# A nanobody against ester cyclase, one substitution at a time

The binder covers a largely nonpolar surface of ester cyclase, where glycine- and proline-containing loops lie beside a methionine-bearing helix. The loops expose backbone groups, and a few glutamates add charge.

Target sequence: MSEDNKTSMQRLYQEVIGEGRIELIDELVSPGFVEHEAAPGLEPNRDGVKQFFGMFRAAAPDLTATVEDLIAEGDRVVARVWFSGTQTGELFGLPATGKQFRFQAIDILRFEEGLAVEHWGVTDMAGLMGQLGAPAPETAGTA

Starting nanobody (VHH): DVQLQASGGGSVQAGGSLRLSCVASQNISDLLFMGWYRQVPGSQRERVALIVMDYPFLAGSVEGRFTISRDNAKNSIYLQMNNLKPEDSAVYYCRAAARGDYWGQGTQVTVSS

The two are predicted to dock like this:
Amino acid sequence: MSEDNKTSMQRLYQEVIGEGRIELIDELVSPGFVEHEAAPGLEPNRDGVKQFFGMFRAAAPDLTATVEDLIAEGDRVVARVWFSGTQTGELFGLPATGKQFRFQAIDILRFEEGLAVEHWGVTDMAGLMGQLGAPAPETAGTA
Amino acid sequence: DVQLQASGGGSVQAGGSLRLSCVASQNISDLLFMGWYRQVPGSQRERVALIVMDYPFLAGSVEGRFTISRDNAKNSIYLQMNNLKPEDSAVYYCRAAARGDYWGQGTQVTVSS
Repeated sequence: MSEDNKTSMQRLYQEVIGEGRIELIDELVSPGFVEHEAAPGLEPNRDGVKQFFGMFRAAAPDLTATVEDLIAEGDRVVARVWFSGTQTGELFGLPATGKQFRFQAIDILRFEEGLAVEHWGVTDMAGLMGQLGAPAPETAGTA
Repeated sequence: DVQLQASGGGSVQAGGSLRLSCVASQNISDLLFMGWYRQVPGSQRERVALIVMDYPFLAGSVEGRFTISRDNAKNSIYLQMNNLKPEDSAVYYCRAAARGDYWGQGTQVTVSS
């Protein structure tokens, strides 16, 4: 069960995210899935996850995920992962910049009966946005 | 459905300043992004500035002269336009996106030399 759950999480990173097989989300993720790290404006559910990665893959078709740590305990799997790619399409309104990016995330999935049912995560969004051209947060540092 | 109301356009001389405002009908922290676009007749709309999850992005042509900001309490974003040039003359549009893509009415900015 823990090994099956780790394999399922690896398939989400490799096949769904890295290979763009968004349809596999229906095989790996429960219809009742709850997302606790949903992007603003997206549904905190399985459909929202499909939309998010569909948009991201369209903007960066070379998107890859490199799993650095994968730890299972009980019904949960924790991954430390690096995402990398090149922004060759529009992403969240940002024009195609041609810039390469690389950012880390920590993801926690809870599984029930072999399906992912909940996700929590922390993503280095500041790193990503800075690499895509957001100005340095000097004003945030002086407040 | 997100309704957007843009205001603050007008006529100024080159070197002048204007501040555009855009008020949204829903909580802007629930939107994927908001921003300002501009269009000159016969041209495509060009992106001027965006706020994506509180991170501002400016087009190269306005960097250093324009600033985009957001006020969640007022459900608004702003475009502060300083050192305006005749080539900044355009209709300016506010945009927001979530599951849908929403545009406000344009507001005219005219910069005379």

Numbering runs sequentially along each chain and follows no antibody scheme. All structures and effects on binding here are computed best guesses, not measurements.

At the start, the binder's CDR1 meets target G41, F92 and G93, its CDR2 spreads from the F92–L94 loop to the M125–P135 stretch, and its CDR3 touches target E43. Each design is made from the running best, initially this starting sequence.

## CDR2 and the helix around target M129

Under F57→L, predicted binding to the target is severely impaired. In CDR2, F57 lies against target L94, M129, L132, G133 and A134, whereas the leucine variant cannot be placed reliably. Leucine is also hydrophobic, so the size or flat shape of the ring probably matters.

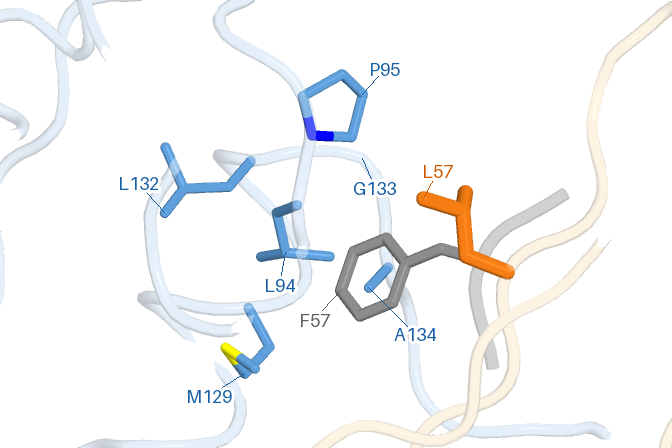
F57→L with target L94, P95, M129 and L132–A134; the old side chain is gray, the new one orange and the target residues blue. Each close-up shows one of several predicted models, with close polar atoms joined by dashes; the discussion ignores those that don't recur across predictions.

One would expect the Y55→F variant to bind about as tightly as the running best. Either ring at this CDR2 position contacts target M125, A126, M129 and A134. Removing the hydroxyl costs a hydrogen bond to the A126 backbone, which apparently contributes little. Y55 stays.

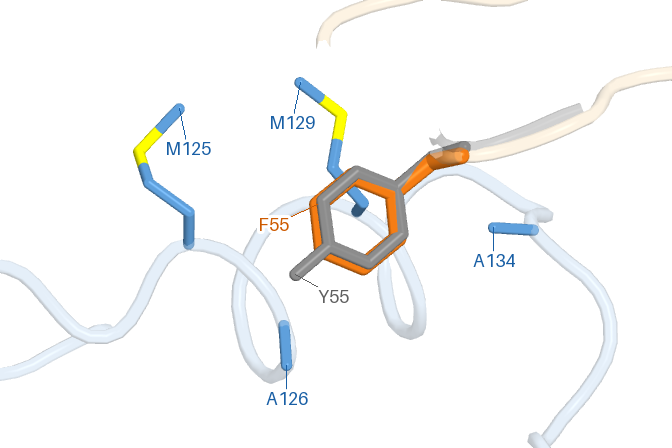
Y55→F beside target M125, A126, M129 and A134.

With F57→Y installed, the nanobody is predicted to be a better binder. Tyrosine keeps target L94 but trades M129 and L132–A134 for P95. Elsewhere, binder Y55 gains target A136, binder P56 shifts from target P135 to P137, and binder M53 leaves target M125. The added hydroxyl may favor a different seating of the loop, though no single contact explains the gain. This becomes the running best.

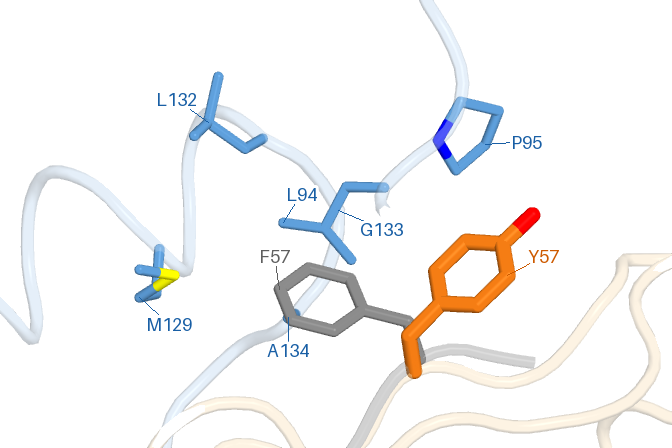
F57→Y with target L94, P95, M129 and L132–A134.

## Around target G41 and the E90–P95 loop

Set against the running best, the A98→F variant is far inferior in computed binding. This CDR3 position touches target G41 before and after, so the contacts do not explain the drop. A bulky ring may be hard to fit so near the target backbone. A98 stays.

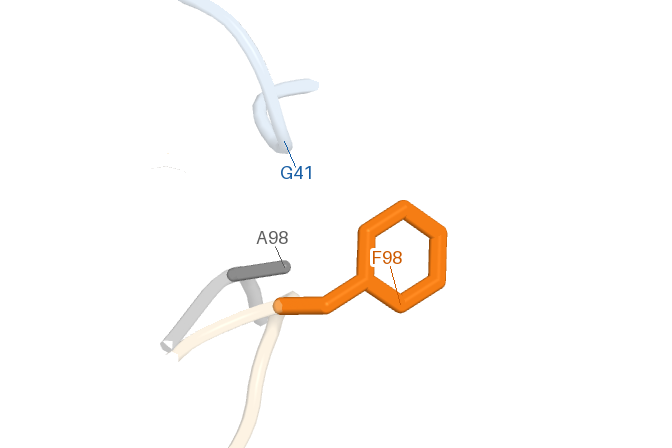
A98→F next to target G41.

Modelled binding is impaired under L50→M. The CDR2 leucine rests on target G93 and L94, while methionine only grazes G93. A branched side chain seems to fill this spot better than a slender, flexible one, and L50 is kept.

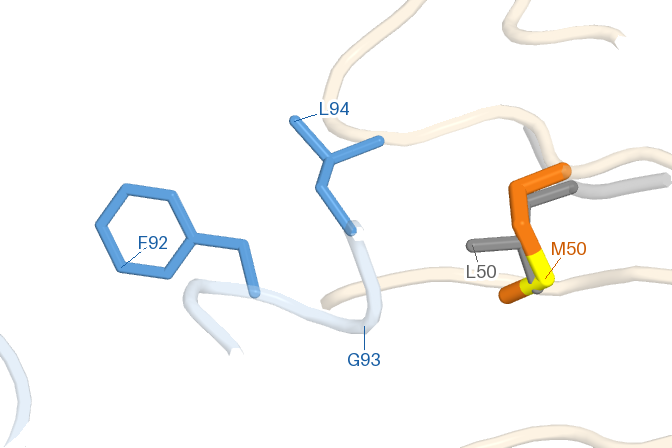
L50→M beside target F92, G93 and L94.

One would expect the design combining P56→I and Y57→F to bind more tightly than the running best. Binder F57 regains target M129 and L132–A134, while I56 gives up proline's contact with target P137 and just brushes A134 and P135. Binder L32 and Y37 gain hydrogen bonds to the backbones of target P40 and G93, respectively, and binder M53 returns to target M125. In exchange, binder R47 loses its bonds to target E90 and G93, and binder V52 leaves target L94.

Both substitutions carry forward. The result differs from the start only by I56, so isoleucine appears helpful alongside F57, perhaps because replacing proline frees the loop backbone.

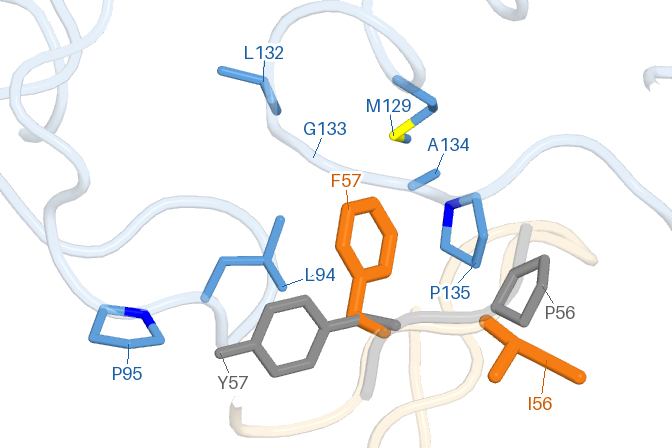
P56→I and Y57→F with target L94, P95, M129 and L132–P135.

With F57→R installed, the nanobody is predicted to be a far poorer binder. No dependable bound arrangement emerges to replace the ring's contacts with target L94, M129 and L132–A134. Burying a charge among these nonpolar residues is probably costly, and F57 remains.

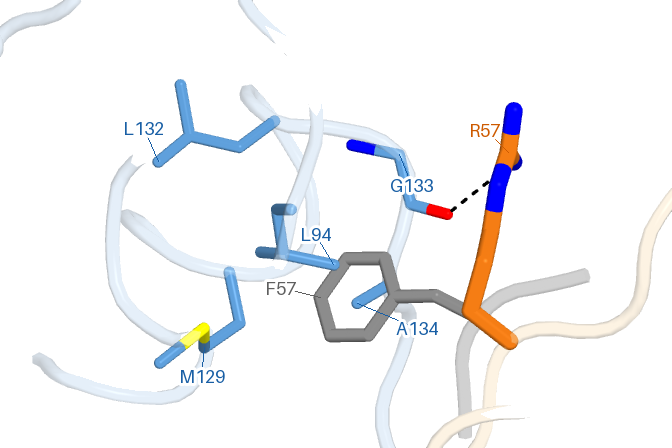
F57→R among target L94, M129 and L132–A134.

The R95→Y variant, compared with the running best, comes out far inferior in predicted binding. R95 in CDR3 forms a salt bridge with target E90, and with tyrosine the binder's placement becomes uncertain. The lost charge pair is a plausible cause, as is a poor fit for the rigid ring. R95 is retained.

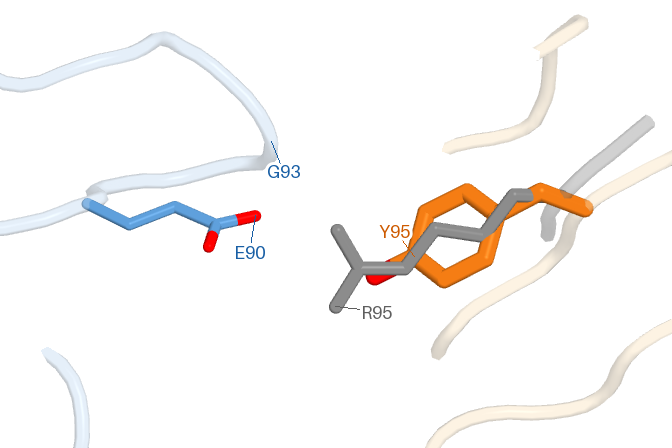
R95→Y with target E90 and G93.

## CDR1, CDR3 and the target's P40–E43 loop

Under I28→V together with L31→F, predicted binding is improved. Both sit in CDR1. Position 28 makes no lasting target contact with either side chain, and position 31 goes from skimming target P40 and G41 to skimming P40 alone. Binder R99 also loses a backbone hydrogen bond with target G41. These contacts do not account for the gain, and neither substitution can be credited separately. Both carry forward.

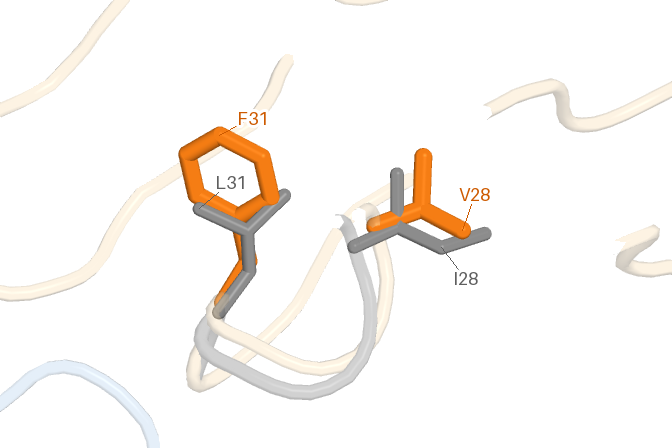
I28→V and L31→F in the binder, with no target residue close enough to draw.

One would expect R99→G to leave binding about as tight as in the running best. The CDR3 arginine has a salt bridge to target E43 and a backbone hydrogen bond to Q51, whereas glycine makes only glancing contact with target G41, L42 and Q51. Binder A98 loses its own bond to Q51 as well. These polar interactions may gain little over contact with water. R99 stays.

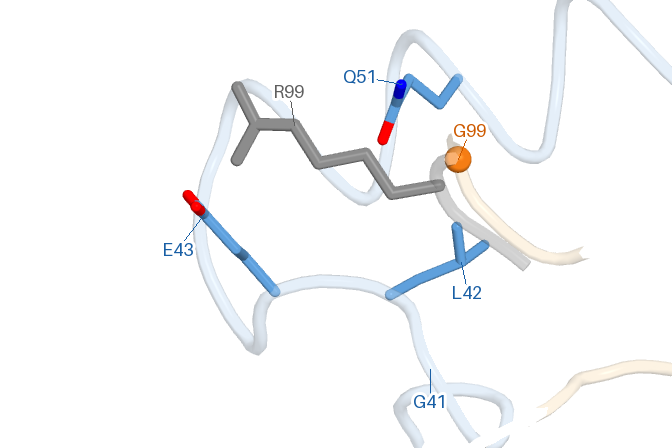
R99→G near target G41, L42, E43 and Q51.

With A97→F installed, the design is predicted to be a superior binder. The CDR3 alanine has no consistent target contact, but phenylalanine reaches Q51 and M55 on a target helix. Binder R99 recovers its backbone bond with target G41, while binder A98 loses its bond to Q51. Aromatic rings pair well with methionine, and the newly covered surface likely supplies the gain. F97 joins the running best.

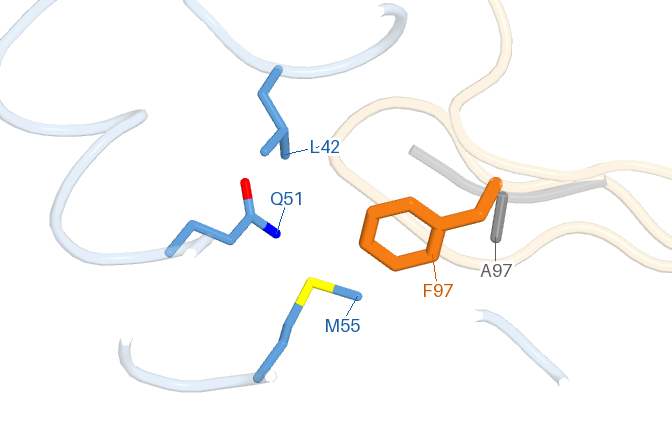
A97→F with target L42, Q51 and M55.

## Polar contacts at target A126 and E43

When Y55→F is made in this newer background, modelled binding is preserved. The hydrogen bond to the target A126 backbone disappears again, while the ring keeps target M125, A126 and M129 and adds A134 and P137. Similar results in two backgrounds suggest that the hydroxyl is dispensable. The running best keeps Y55.

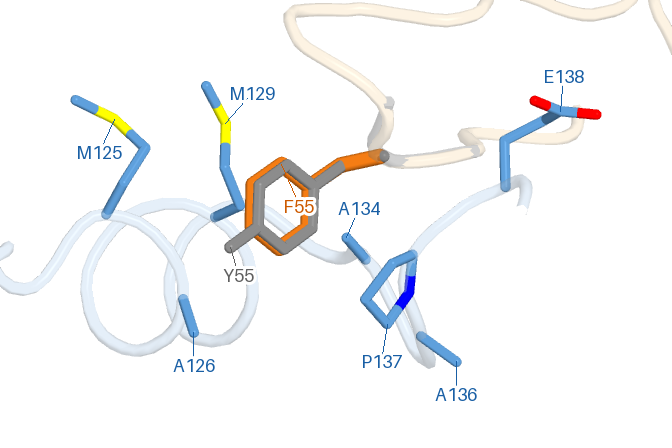
Y55→F with target M125, A126, M129, A134 and A136–E138.

Set against the running best, the R99→F variant is essentially indistinguishable in predicted binding. Phenylalanine loses the salt bridge to target E43 and the bond to Q51, but keeps the backbone bond with G41 and lies along target G41–E43. Taken with the glycine result, this suggests that position 99 needs neither a charge nor a particular size. R99 remains.

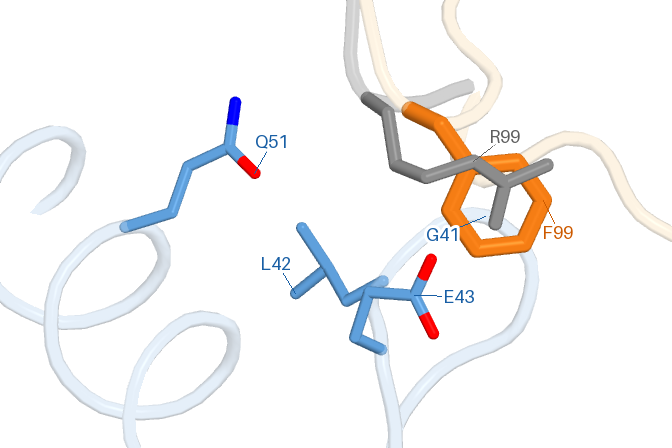
R99→F beside target G41, L42, E43 and Q51.

## The patch around target F92

Under V52→S plus R95→K, computed binding is greatly impaired. In CDR2, valine's nonpolar contacts with target F92 and L94 give way to a serine hydrogen bond to the F92 backbone. Lysine keeps the positive charge at binder position 95, yet fails to hold target E90. Binder L32, Y37 and F57 also lose target M55, G93 and L132, respectively. Lost packing, the lost salt bridge or both could be responsible, and neither substitution is kept.

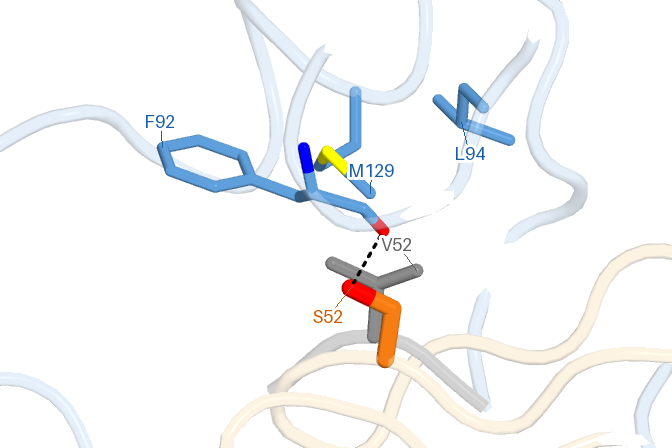
V52→S with target F92, L94 and M129.

One would expect the design pairing V52→I with F57→L to bind much more weakly than the running best. I52 keeps target F92 and L94 and adds M129, while L57 leaves the target helix and touches only L94 and P95. Binder M53 gains target P40, but binder L32, Y37 and L50 lose target M55, G93 and L94, respectively.

Leucine is the likelier cause, given its earlier result alone, although I52 is not tested separately. Tyrosine at 57 fares well with the same two partners as leucine, which points to the missing ring more than the shift in contacts. The running best is unchanged.

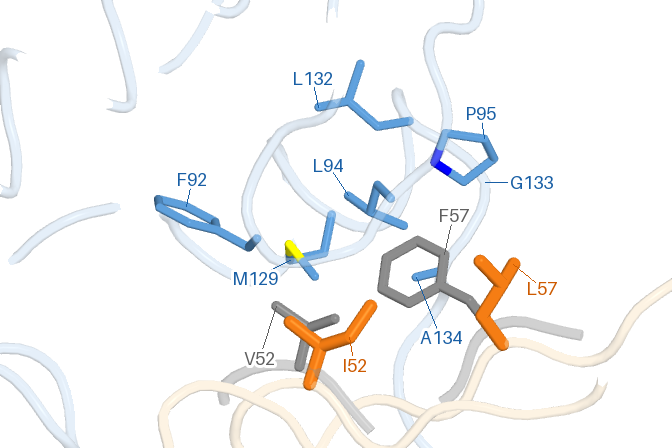
V52→I and F57→L with target F92, L94, P95, M129 and L132–A134.

With M53→K and R95→K installed, the nanobody is expected to be a much inferior binder. In CDR2, M53 nestles against target F92 and M125, whereas K53 hardly reaches target P40. K95 makes only faint contact with target E90. Binder R47 picks up bonds to target E90 and G93, but binder L32, Y37 and F57 lose target M55, G93 and M129, respectively. A charge at a greasy site and the loss of arginine's broad, forked tip are both plausible causes that this design cannot separate. Both substitutions are dropped.

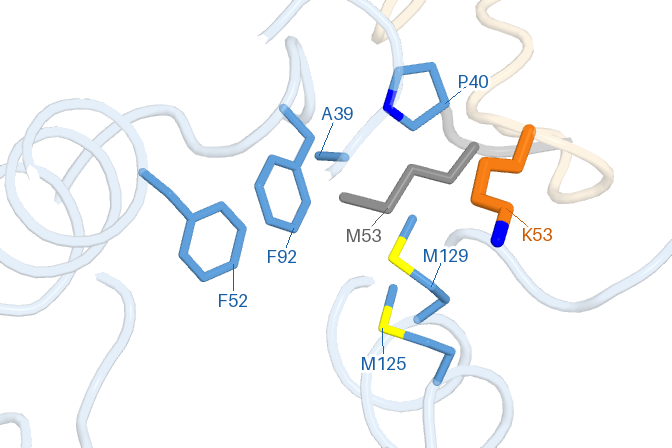
M53→K among target A39, P40, F52, F92, M125 and M129.

## Other positions in CDR1 and CDR2

The S29→T variant, set against the running best, shows about equal predicted binding. Either residue at this CDR1 position only brushes target P40, so the extra methyl group presumably has little to act on. S29 stays.

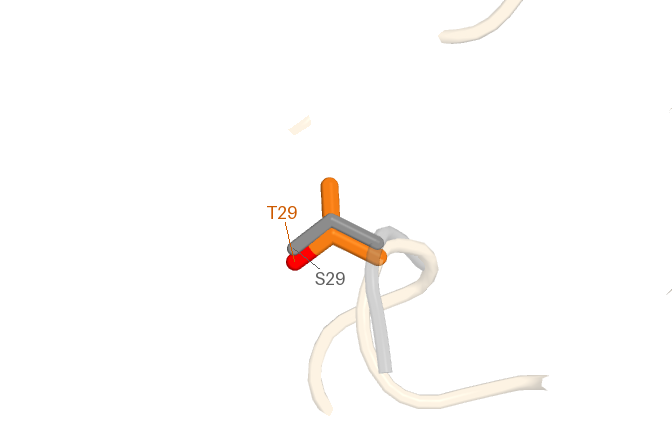
S29→T in the binder, with no target residue near enough to show.

Under L58→Y, predicted binding is preserved. Although it follows F57 in CDR2, position 58 makes no stable target contact as leucine or as tyrosine, which probably explains the tolerance. L58 is kept.

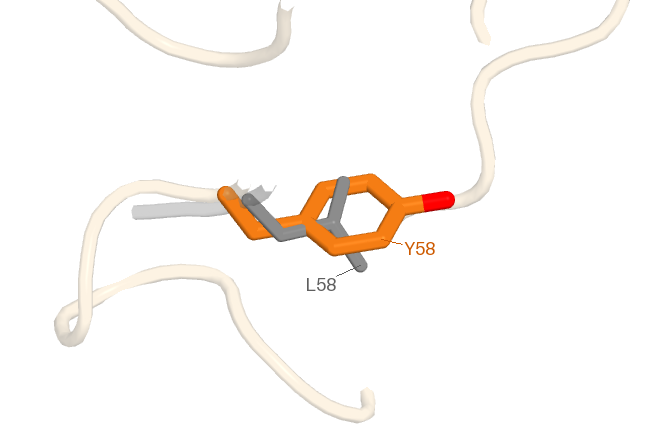
L58→Y in the binder, with no target residue within drawing range.

## What this surface asks of a binder

The best design overall carries I28→V, L31→F, P56→I and A97→F. It is predicted to bind far better than the start, and its interface is modelled with confidence.

Final sequence: DVQLQASGGGSVQAGGSLRLSCVASQNVSDFLFMGWYRQVPGSQRERVALIVMDYIFLAGSVEGRFTISRDNAKNSIYLQMNNLKPEDSAVYYCRAFARGDYWGQGTQVTVSS

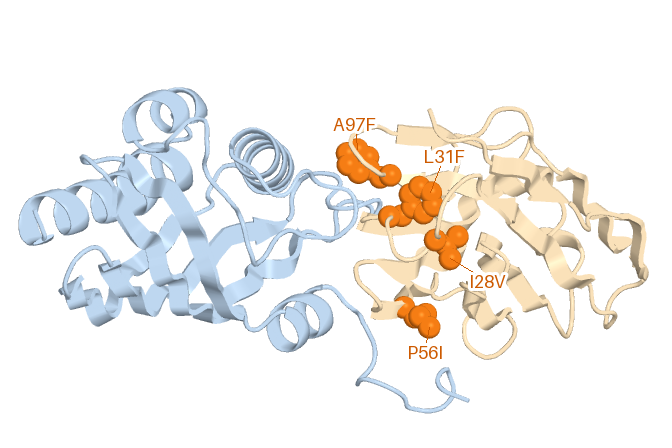
The whole final complex, with the target pale blue, the binder pale orange and the side chains that differ from the start as orange spheres.

The predictions favor a hydrophobic CDR2 spanning the target's F92–L94 loop and M125–L132 helix. Binder position 57 calls for an aromatic ring, 50 prefers leucine to methionine, and 55 accepts tyrosine or phenylalanine. Isoleucine is favored over proline at 56 alongside F57. Nonpolar V52 and M53 look worth keeping, as does the V28 and F31 pair in CDR1, though that evidence comes only from double substitutions.

In CDR3, the predictions favor arginine at 95 facing target E90, phenylalanine at 97 against target Q51 and M55, and a small residue at 98. Binder positions 29, 58 and 99 tolerate the changes tried, even when a salt bridge is lost at 99.

The choices to avoid, on these predictions, are leucine or arginine at 57, tyrosine at 95 and phenylalanine at 98, along with lysine at 95 combined with serine at 52 or lysine at 53.